The target is an acetyltransferase from Bacillales.

Target sequence: GLPLVRFEVVIHPSAVISGSARIQNGTVVMASSVIQADADVGIHTIVNTGAIVEHDNRIGNYVHLSPGTVLTGGVTVMEGAHLGAGTAVIPGKTIGRWSVTGAGSAVIHDIPDDCTAVGVPARKIK

Starting minibinder: PRRLEMEDGTPAFNVDDNGEAIDINVRLKATPDPDKPGYFIIRHTTISPKGEERTVDLVLPFKEKQ

Here is the predicted structure of the unmutated complex.
């Protein structure tokens, strides 16, 4: 039969991860992504291809940072948020729980829980 | 909910002896990638508190636990 597989942190060899970053179990870090100093990443989160998690970011559980997402310094992404490909978030902003950003969104204000925000600048649409 | 199950027949993750919670908001399916030997397609499904499912496929090399 197949070998027993436990749920661990899976890191693509090309990802660049600071020695001071903390990444919890179940999280997958894909090719060419970057996780900088003192970032915290929760359980079962996806840091997808080329995503940038800058210093002091706080990334919750069950988060999906789609390819090319750029989180600048001190950004918080709450549990369950799904950031569409190419989303950019300015420093210090918070993306609320289980919220979604559209692809290419520019987040310049906090995004509330349980909403979808799209555009440049990102605006709640539902 | 005590474990995540992989649909390829690989055993699911278990709660450890300390009783630490294993999240039930995630379901994984790992299948060999027919186009990329040595790689698996990991179908990762997250389930929100409202029951909404979000699925993404990730292509990764298979790694054994050390």
């Amino acid at each position: 039969g197949l070998p027993l597989v436990r749920f661990e942190v899976v890191i693509h060899p090309s990802a660049v991860i600071s020695g001071s970053a903390r990444i919890q179990n179940g999280t997958v870090v894909m090719a060419s992504s970057v996780i900088q100093a003192d970032a915290d990443v929760g359980i079962h989160t996806i840091v997808n291809t080329g995503a940038i998690v800058e210093h002091d970011n706080r990334i919750g559980n069950y988060v999906h940072l789609s390819p090319g997402t750029v989180l600048t310094g001190g950004v918080t992404v709450m549990e369950g948020a799904h950031l569409g490909a190419g989303t950019a978030v300015i420093p210090g902003k918070t993306i609320g729980r289980w919220s979604v950003t559209g692809a290419g969104s520019a987040v310049i204000h906090d995004i509330p829980d349980d909403c979808t925000a799209v555009g440049v600048p990102a605006r709640k649409i539902k | 909910p005590r474990r995540l199950e992989m649909e390829d027949g690989t055993p699911a993750f278990n709660v450890d002896d300390n009783g630490e919670a294993i999240d039930i908001n995630v379901r994984l399916k790992a299948t060999p990638d027919p186009d990329k030997p040595g790689y698996f397609i990991i179908r990762h499904t997250t389930i929100s508190p409202k029951g909404e499912e979000r699925t993404v496929d990730l292509v990764l090399p298979f790694k054994e636990k050390q």

All structures and binding effects here are computed estimates and would need confirming by experiment.

## Trial 1: L58F

Binder L58, on strand 6, rests against the target's V28, M30 and I46. Replacing it with phenylalanine is computed to be unfavorable, so the starting design stays. No reliable binding pose emerges, perhaps because the rigid ring is too bulky for this hydrophobic patch.

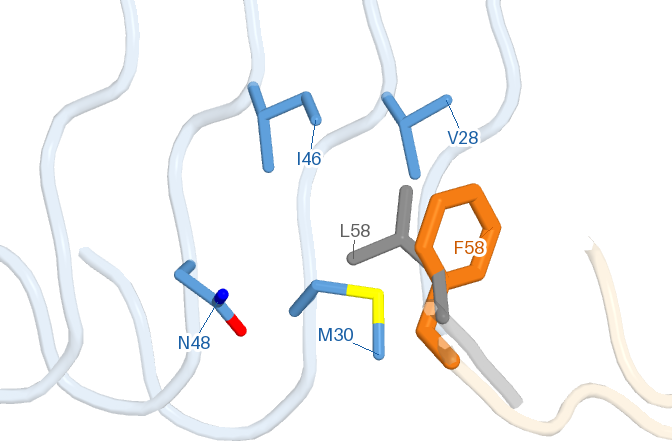
L58F beside target V28, M30, I46 and N48, with the old side chain gray, the new one orange and the target's residues blue. In every panel, a dashed line is a polar contact in that particular model; the text goes by what most predictions agree on, which may be fewer bonds.

## Trial 2: F13Y and T46I

Binder F13, on strand 2, has no consistent target contact, while T46, on strand 5, lies against target Y62 and W98. With both changed, predicted affinity increases, making this the best design so far.

Y13 now meets target F7 and V10. I46 keeps threonine's aromatic partners and plausibly suits them better, being more hydrophobic. Either change could be responsible.

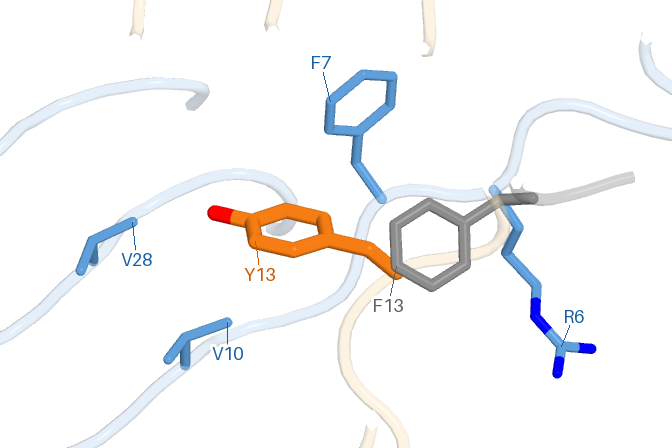
F13Y near target R6, F7, V10 and V28, with the old binder overlaid on the new pose.

## Trial 3: N14E

N14, on the binder's strand 2, only grazes target R6. The glutamate variant is predicted to bind much more tightly and is carried forward.

E14 lies against R6, and their backbones form a hydrogen bond. Attraction between the opposite charges probably helps hold the strand in place.

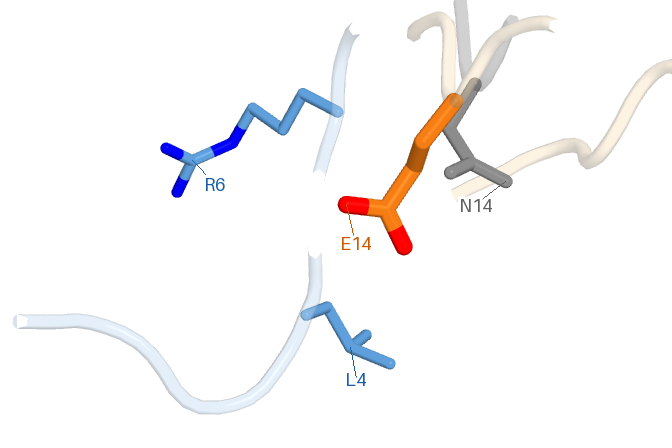
N14E with target L4 and R6.

## Trial 4: A12L, V26R and L58V

Binder A12 shares a backbone hydrogen bond with target E8, V26 touches target H44 and Y62, and L58 covers the hydrophobic patch. The variant comes out far behind in the prediction and is dropped.

It has no dependable pose. Crowding at 12, a buried charge at 26 or a gap at 58 could each contribute.

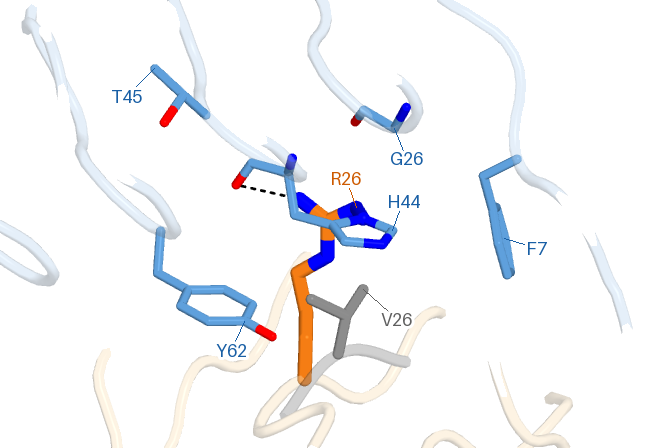
V26R among target F7, G26, H44, T45 and Y62.

## Trial 5: I22Q and N25R

Binder I22, on strand 3, brushes target F7, and the loop residue N25 leans on target Y62. Predicted affinity is essentially unchanged, so the trial 3 design stays.

Q22 remains peripheral. R25 reaches target W98 as well as Y62, but the added contact brings no evident net gain.

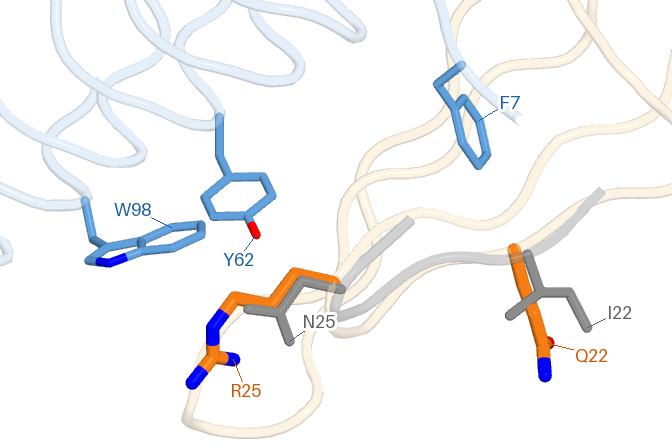
N25R and I22Q with target F7, Y62 and W98.

## Trial 6: M6N, Y13F and I22Q

In the binder, M6 touches target P13, Y13 meets F7 and V10, and I22 skims F7. This combination is predicted to bind more weakly and is set aside.

N6 trades the proline contact for a hydrogen bond to the backbone of target V9, while F13 and Q22 keep the same partners. Losing methionine's packing or tyrosine's hydroxyl may be the cost.

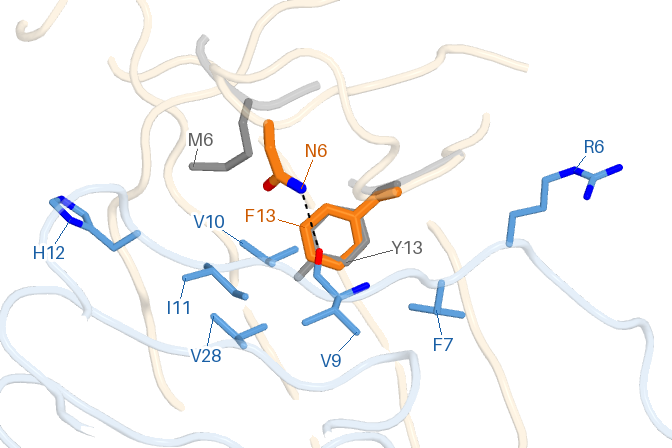
Y13F and M6N near target R6, F7, V9, V10, I11, H12 and V28.

## Trial 7: A12L, L58A and P61A

Binder A12 pairs with the backbone of target E8, L58 sits on V28, M30 and I46, and P61 touches target H12. Predicted affinity decreases sharply, and the changes are discarded.

No convincing pose is found. Alanine would leave much of the hydrophobic patch uncovered, though the other changes may matter too.

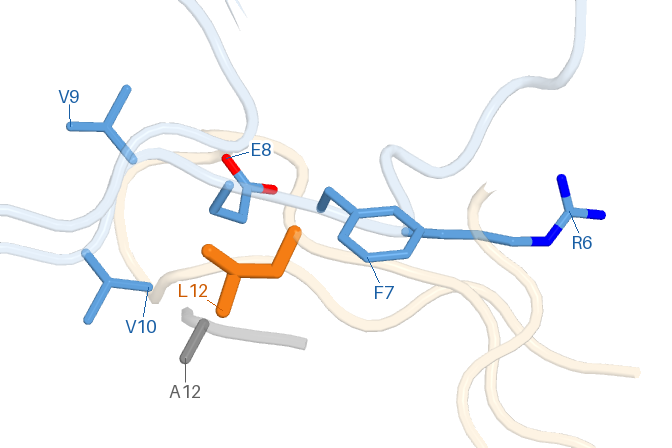
A12L near target R6, F7, E8, V9 and V10, with the variant overlaid on the earlier pose.

## Trial 8: N25R

Binder N25, which rests on target Y62, now changes alone. The result comes out behind the best design so far in the prediction and is not kept.

R25 touches only Y62, and neighboring binder I24 loses its backbone hydrogen bond to that residue. The loop may struggle to accommodate arginine in this setting.

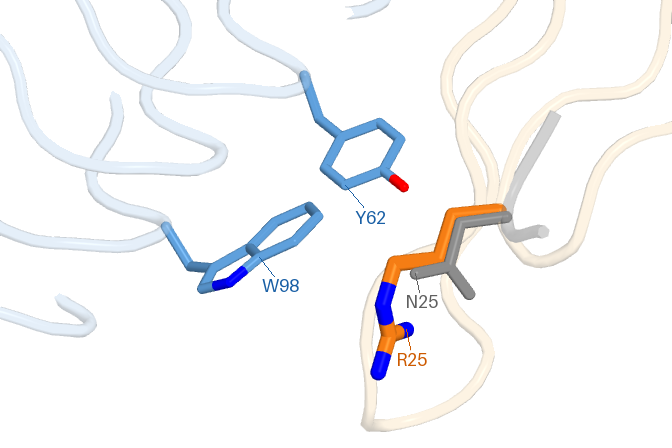
N25R beside target Y62 and W98.

## Trial 9: Y13Q and D23T

Binder Y13 contacts target F7 and V10. D23, on strand 3, touches target F7 and H44 and hydrogen-bonds to the histidine. The pair of changes is computed to be strongly unfavorable and is dropped.

Neither new residue holds a steady contact. The binder shifts, gaining some packing on target Y62 and W98 but losing its backbone bonds to R6 and E8. The original side chains likely help align strand 2.

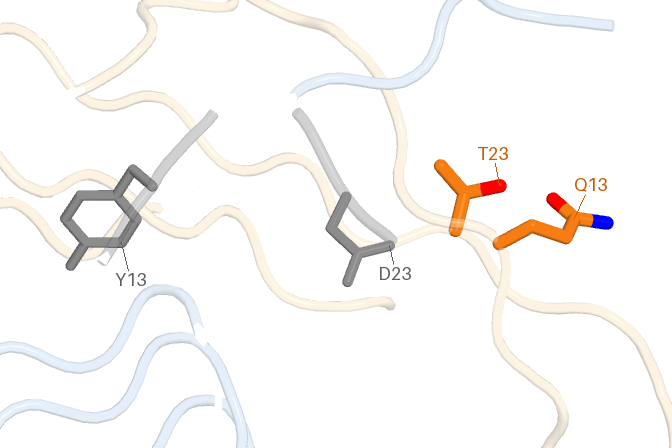
Y13Q and D23T, with the old binder overlaid on the new pose and no target residue close enough to draw.

## Trial 10: A12D, R54L and L58F

Binder A12 and R54 hydrogen-bond to the backbones of target E8 and G80, respectively, and L58 occupies the hydrophobic patch. The variant is predicted to bind far more weakly and goes no further.

Its pose is uncertain. L58F was already unfavorable alone; in addition, aspartate may repel E8, and leucine lacks arginine's hydrogen-bonding side chain.

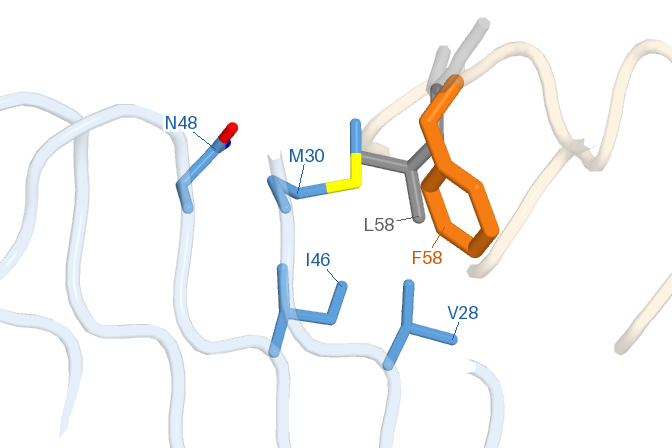
L58F against target V28, M30, I46 and N48.

## Trial 11: Y13F and D23E

These subtler changes affect binder Y13, on target F7 and V10, and D23, on target F7 and H44. Predicted affinity decreases steeply, so the best design so far stands.

Both new residues touch only F7. The hydrogen bond to target H44 disappears, as do binder E14's contacts with R6. Aspartate's exact reach may matter, although the missing hydroxyl could share the blame.

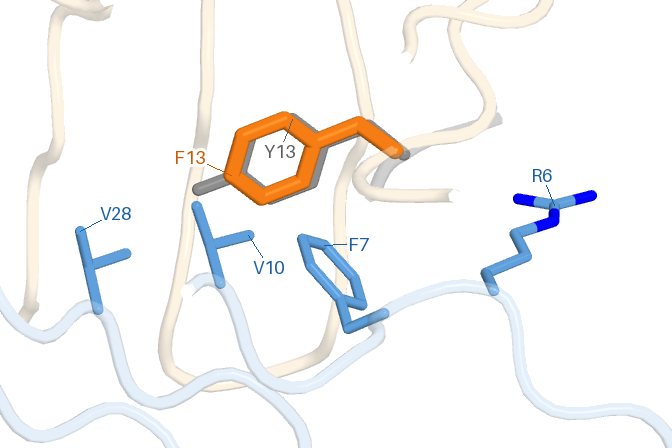
Y13F with target R6, F7, V10 and V28.

## Trial 12: P11A, N25Q and F62L

Three binder loop residues change: P11 touches target E8, N25 touches Y62, and F62 touches V10. In the prediction, the variant falls far behind and is not retained.

None of the replacements keeps a stable contact, and strand 2 loses its backbone bonds to the target. Binder V56 gains target I46, evidently too little to compensate. Proline's rigidity may have helped position the strand.

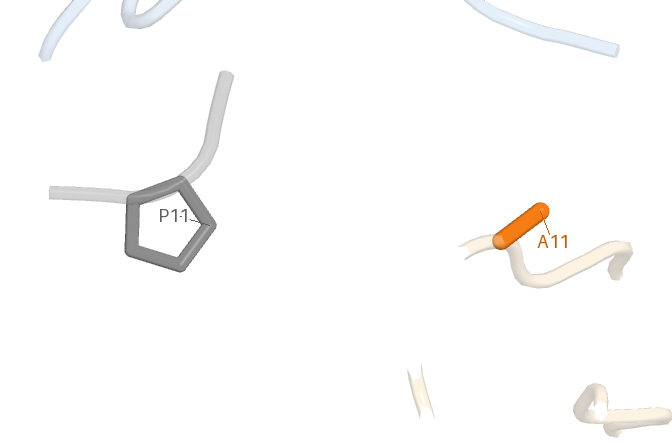
P11A, with the old binder overlaid on the new pose and no target residue near enough to show.

## Trial 13: Y13M, E14Y and S48F

Binder Y13 lies on target F7 and V10, E14 pairs with R6, and S48 sits against W98. Together the changes are computed to be highly unfavorable, and they are left behind.

The pose cannot be trusted, so the cause is unclear. Removing the negative charge beside R6 is one candidate, given trial 3.

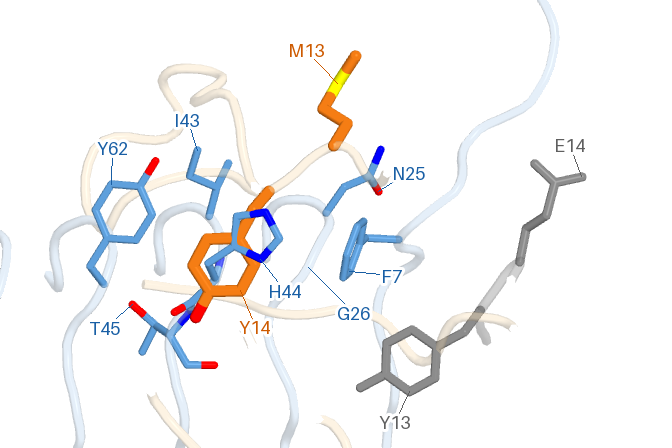
Y13M and E14Y with target F7, N25, G26, I43, H44, T45 and Y62, the variant overlaid on the earlier pose.

## Trial 14: A12L, S48V and R54G

Binder A12 bonds to the backbone of target E8, S48 meets W98, and R54 bonds to the backbone of G80. Much weaker binding is predicted, leaving the trial 3 design in place.

No reliable pose appears. Every variant containing A12L has fared badly, hinting at limited room there, but it has never been tested alone.

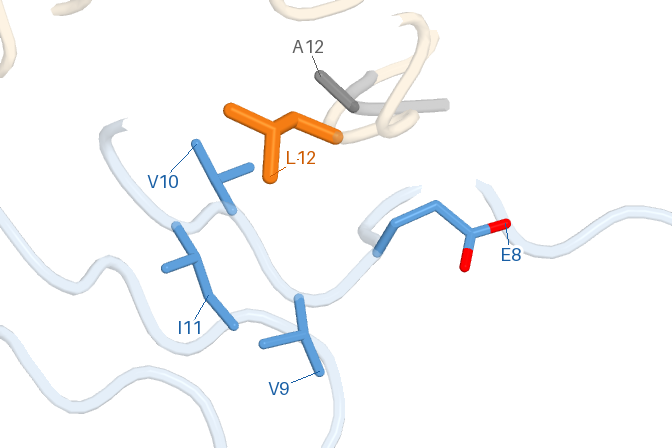
A12L near target E8, V9, V10 and I11, with the variant overlaid on the earlier pose.

## Trial 15: I22Q, I24G and N25R

Binder I22 grazes target F7, I24 makes a backbone hydrogen bond to target Y62, and N25 rests on that tyrosine. This variant is predicted to bind more tightly and becomes the best design so far.

Q22 and G24 contact the target only lightly. R25 takes over the backbone bond to Y62 and lies against both Y62 and W98, while binder R54 gains target H82. Only I24G separates this from trial 5, suggesting that glycine's flexibility lets the loop seat the arginine.

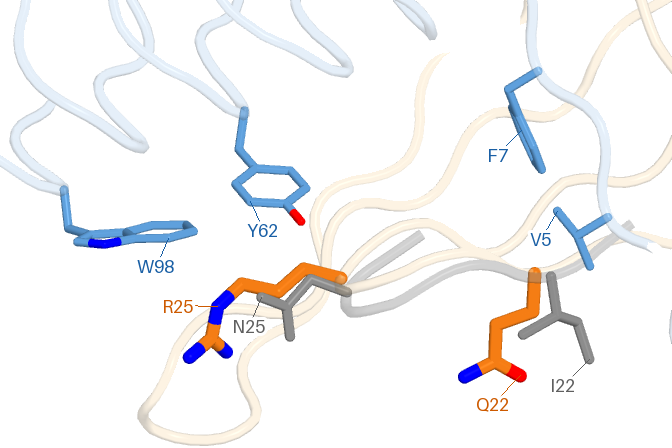
N25R and I22Q with target V5, F7, Y62 and W98.

## Trial 16: R25Y

Binder R25 touches target Y62 and W98 and makes a backbone hydrogen bond to Y62. With tyrosine here, predicted affinity decreases, and the change is not kept.

Y25 retains both aromatic neighbors but loses the hydrogen bond. Elsewhere, binder Y13 loses target V10, while M6 gains V10 and L60 gains H12. A stiff ring may fit this loop less well than flexible arginine.

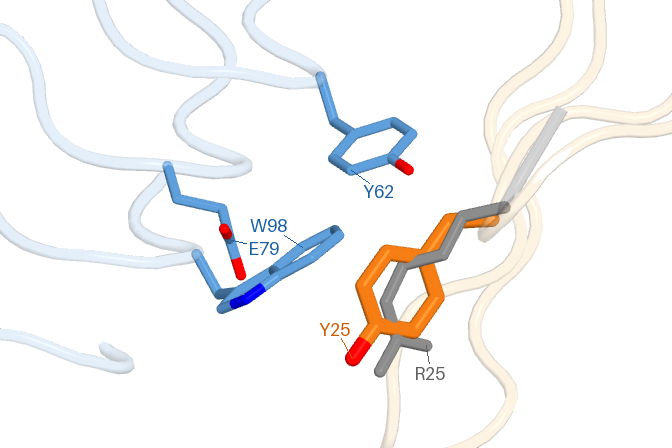
R25Y near target Y62, E79 and W98.

## What the predictions favor

The best design overall comes from trial 15 and carries F13Y, N14E, I22Q, I24G, N25R and T46I. It is predicted to bind much more tightly than the start, with a confidently modelled interface.

Final sequence: PRRLEMEDGTPAYEVDDNGEAQDGRVRLKATPDPDKPGYFIIRHTIISPKGEERTVDLVLPFKEKQ

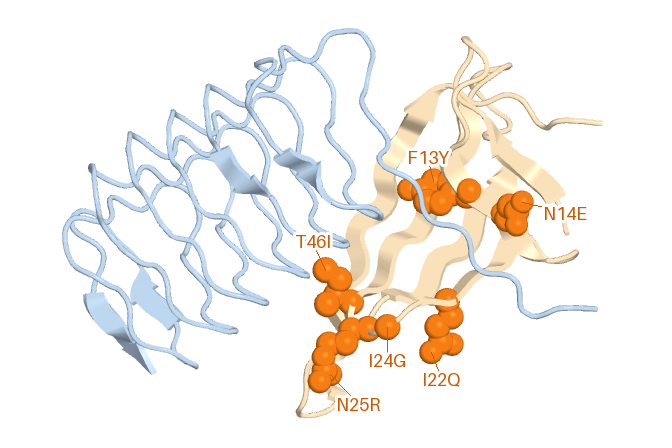
The final complex, with the target pale blue, the binder pale orange and the changed side chains as orange spheres.

Along target R6 to V10, the predictions favor backbone pairing through binder positions 12 and 14, with a small residue at 12 and tyrosine at 13. Glutamate at 14 gives the clearest single gain and forms a salt bridge with R6 in the final model.

Target F7 and H44 are served by binder D23 and V26. Target Y62 and W98 suit a hydrophobic residue at 46 and arginine at 25, the latter helping only alongside G24. Leucine at 58 fits target V28, M30 and I46, and R54 supplies a hydrogen bond to G80.

The predictions argue against phenylalanine at 58 and tyrosine at 25. More tentatively, since these changes came in groups, they discourage enlarging A12, shrinking L58 or replacing P11, Y13, D23 or R54.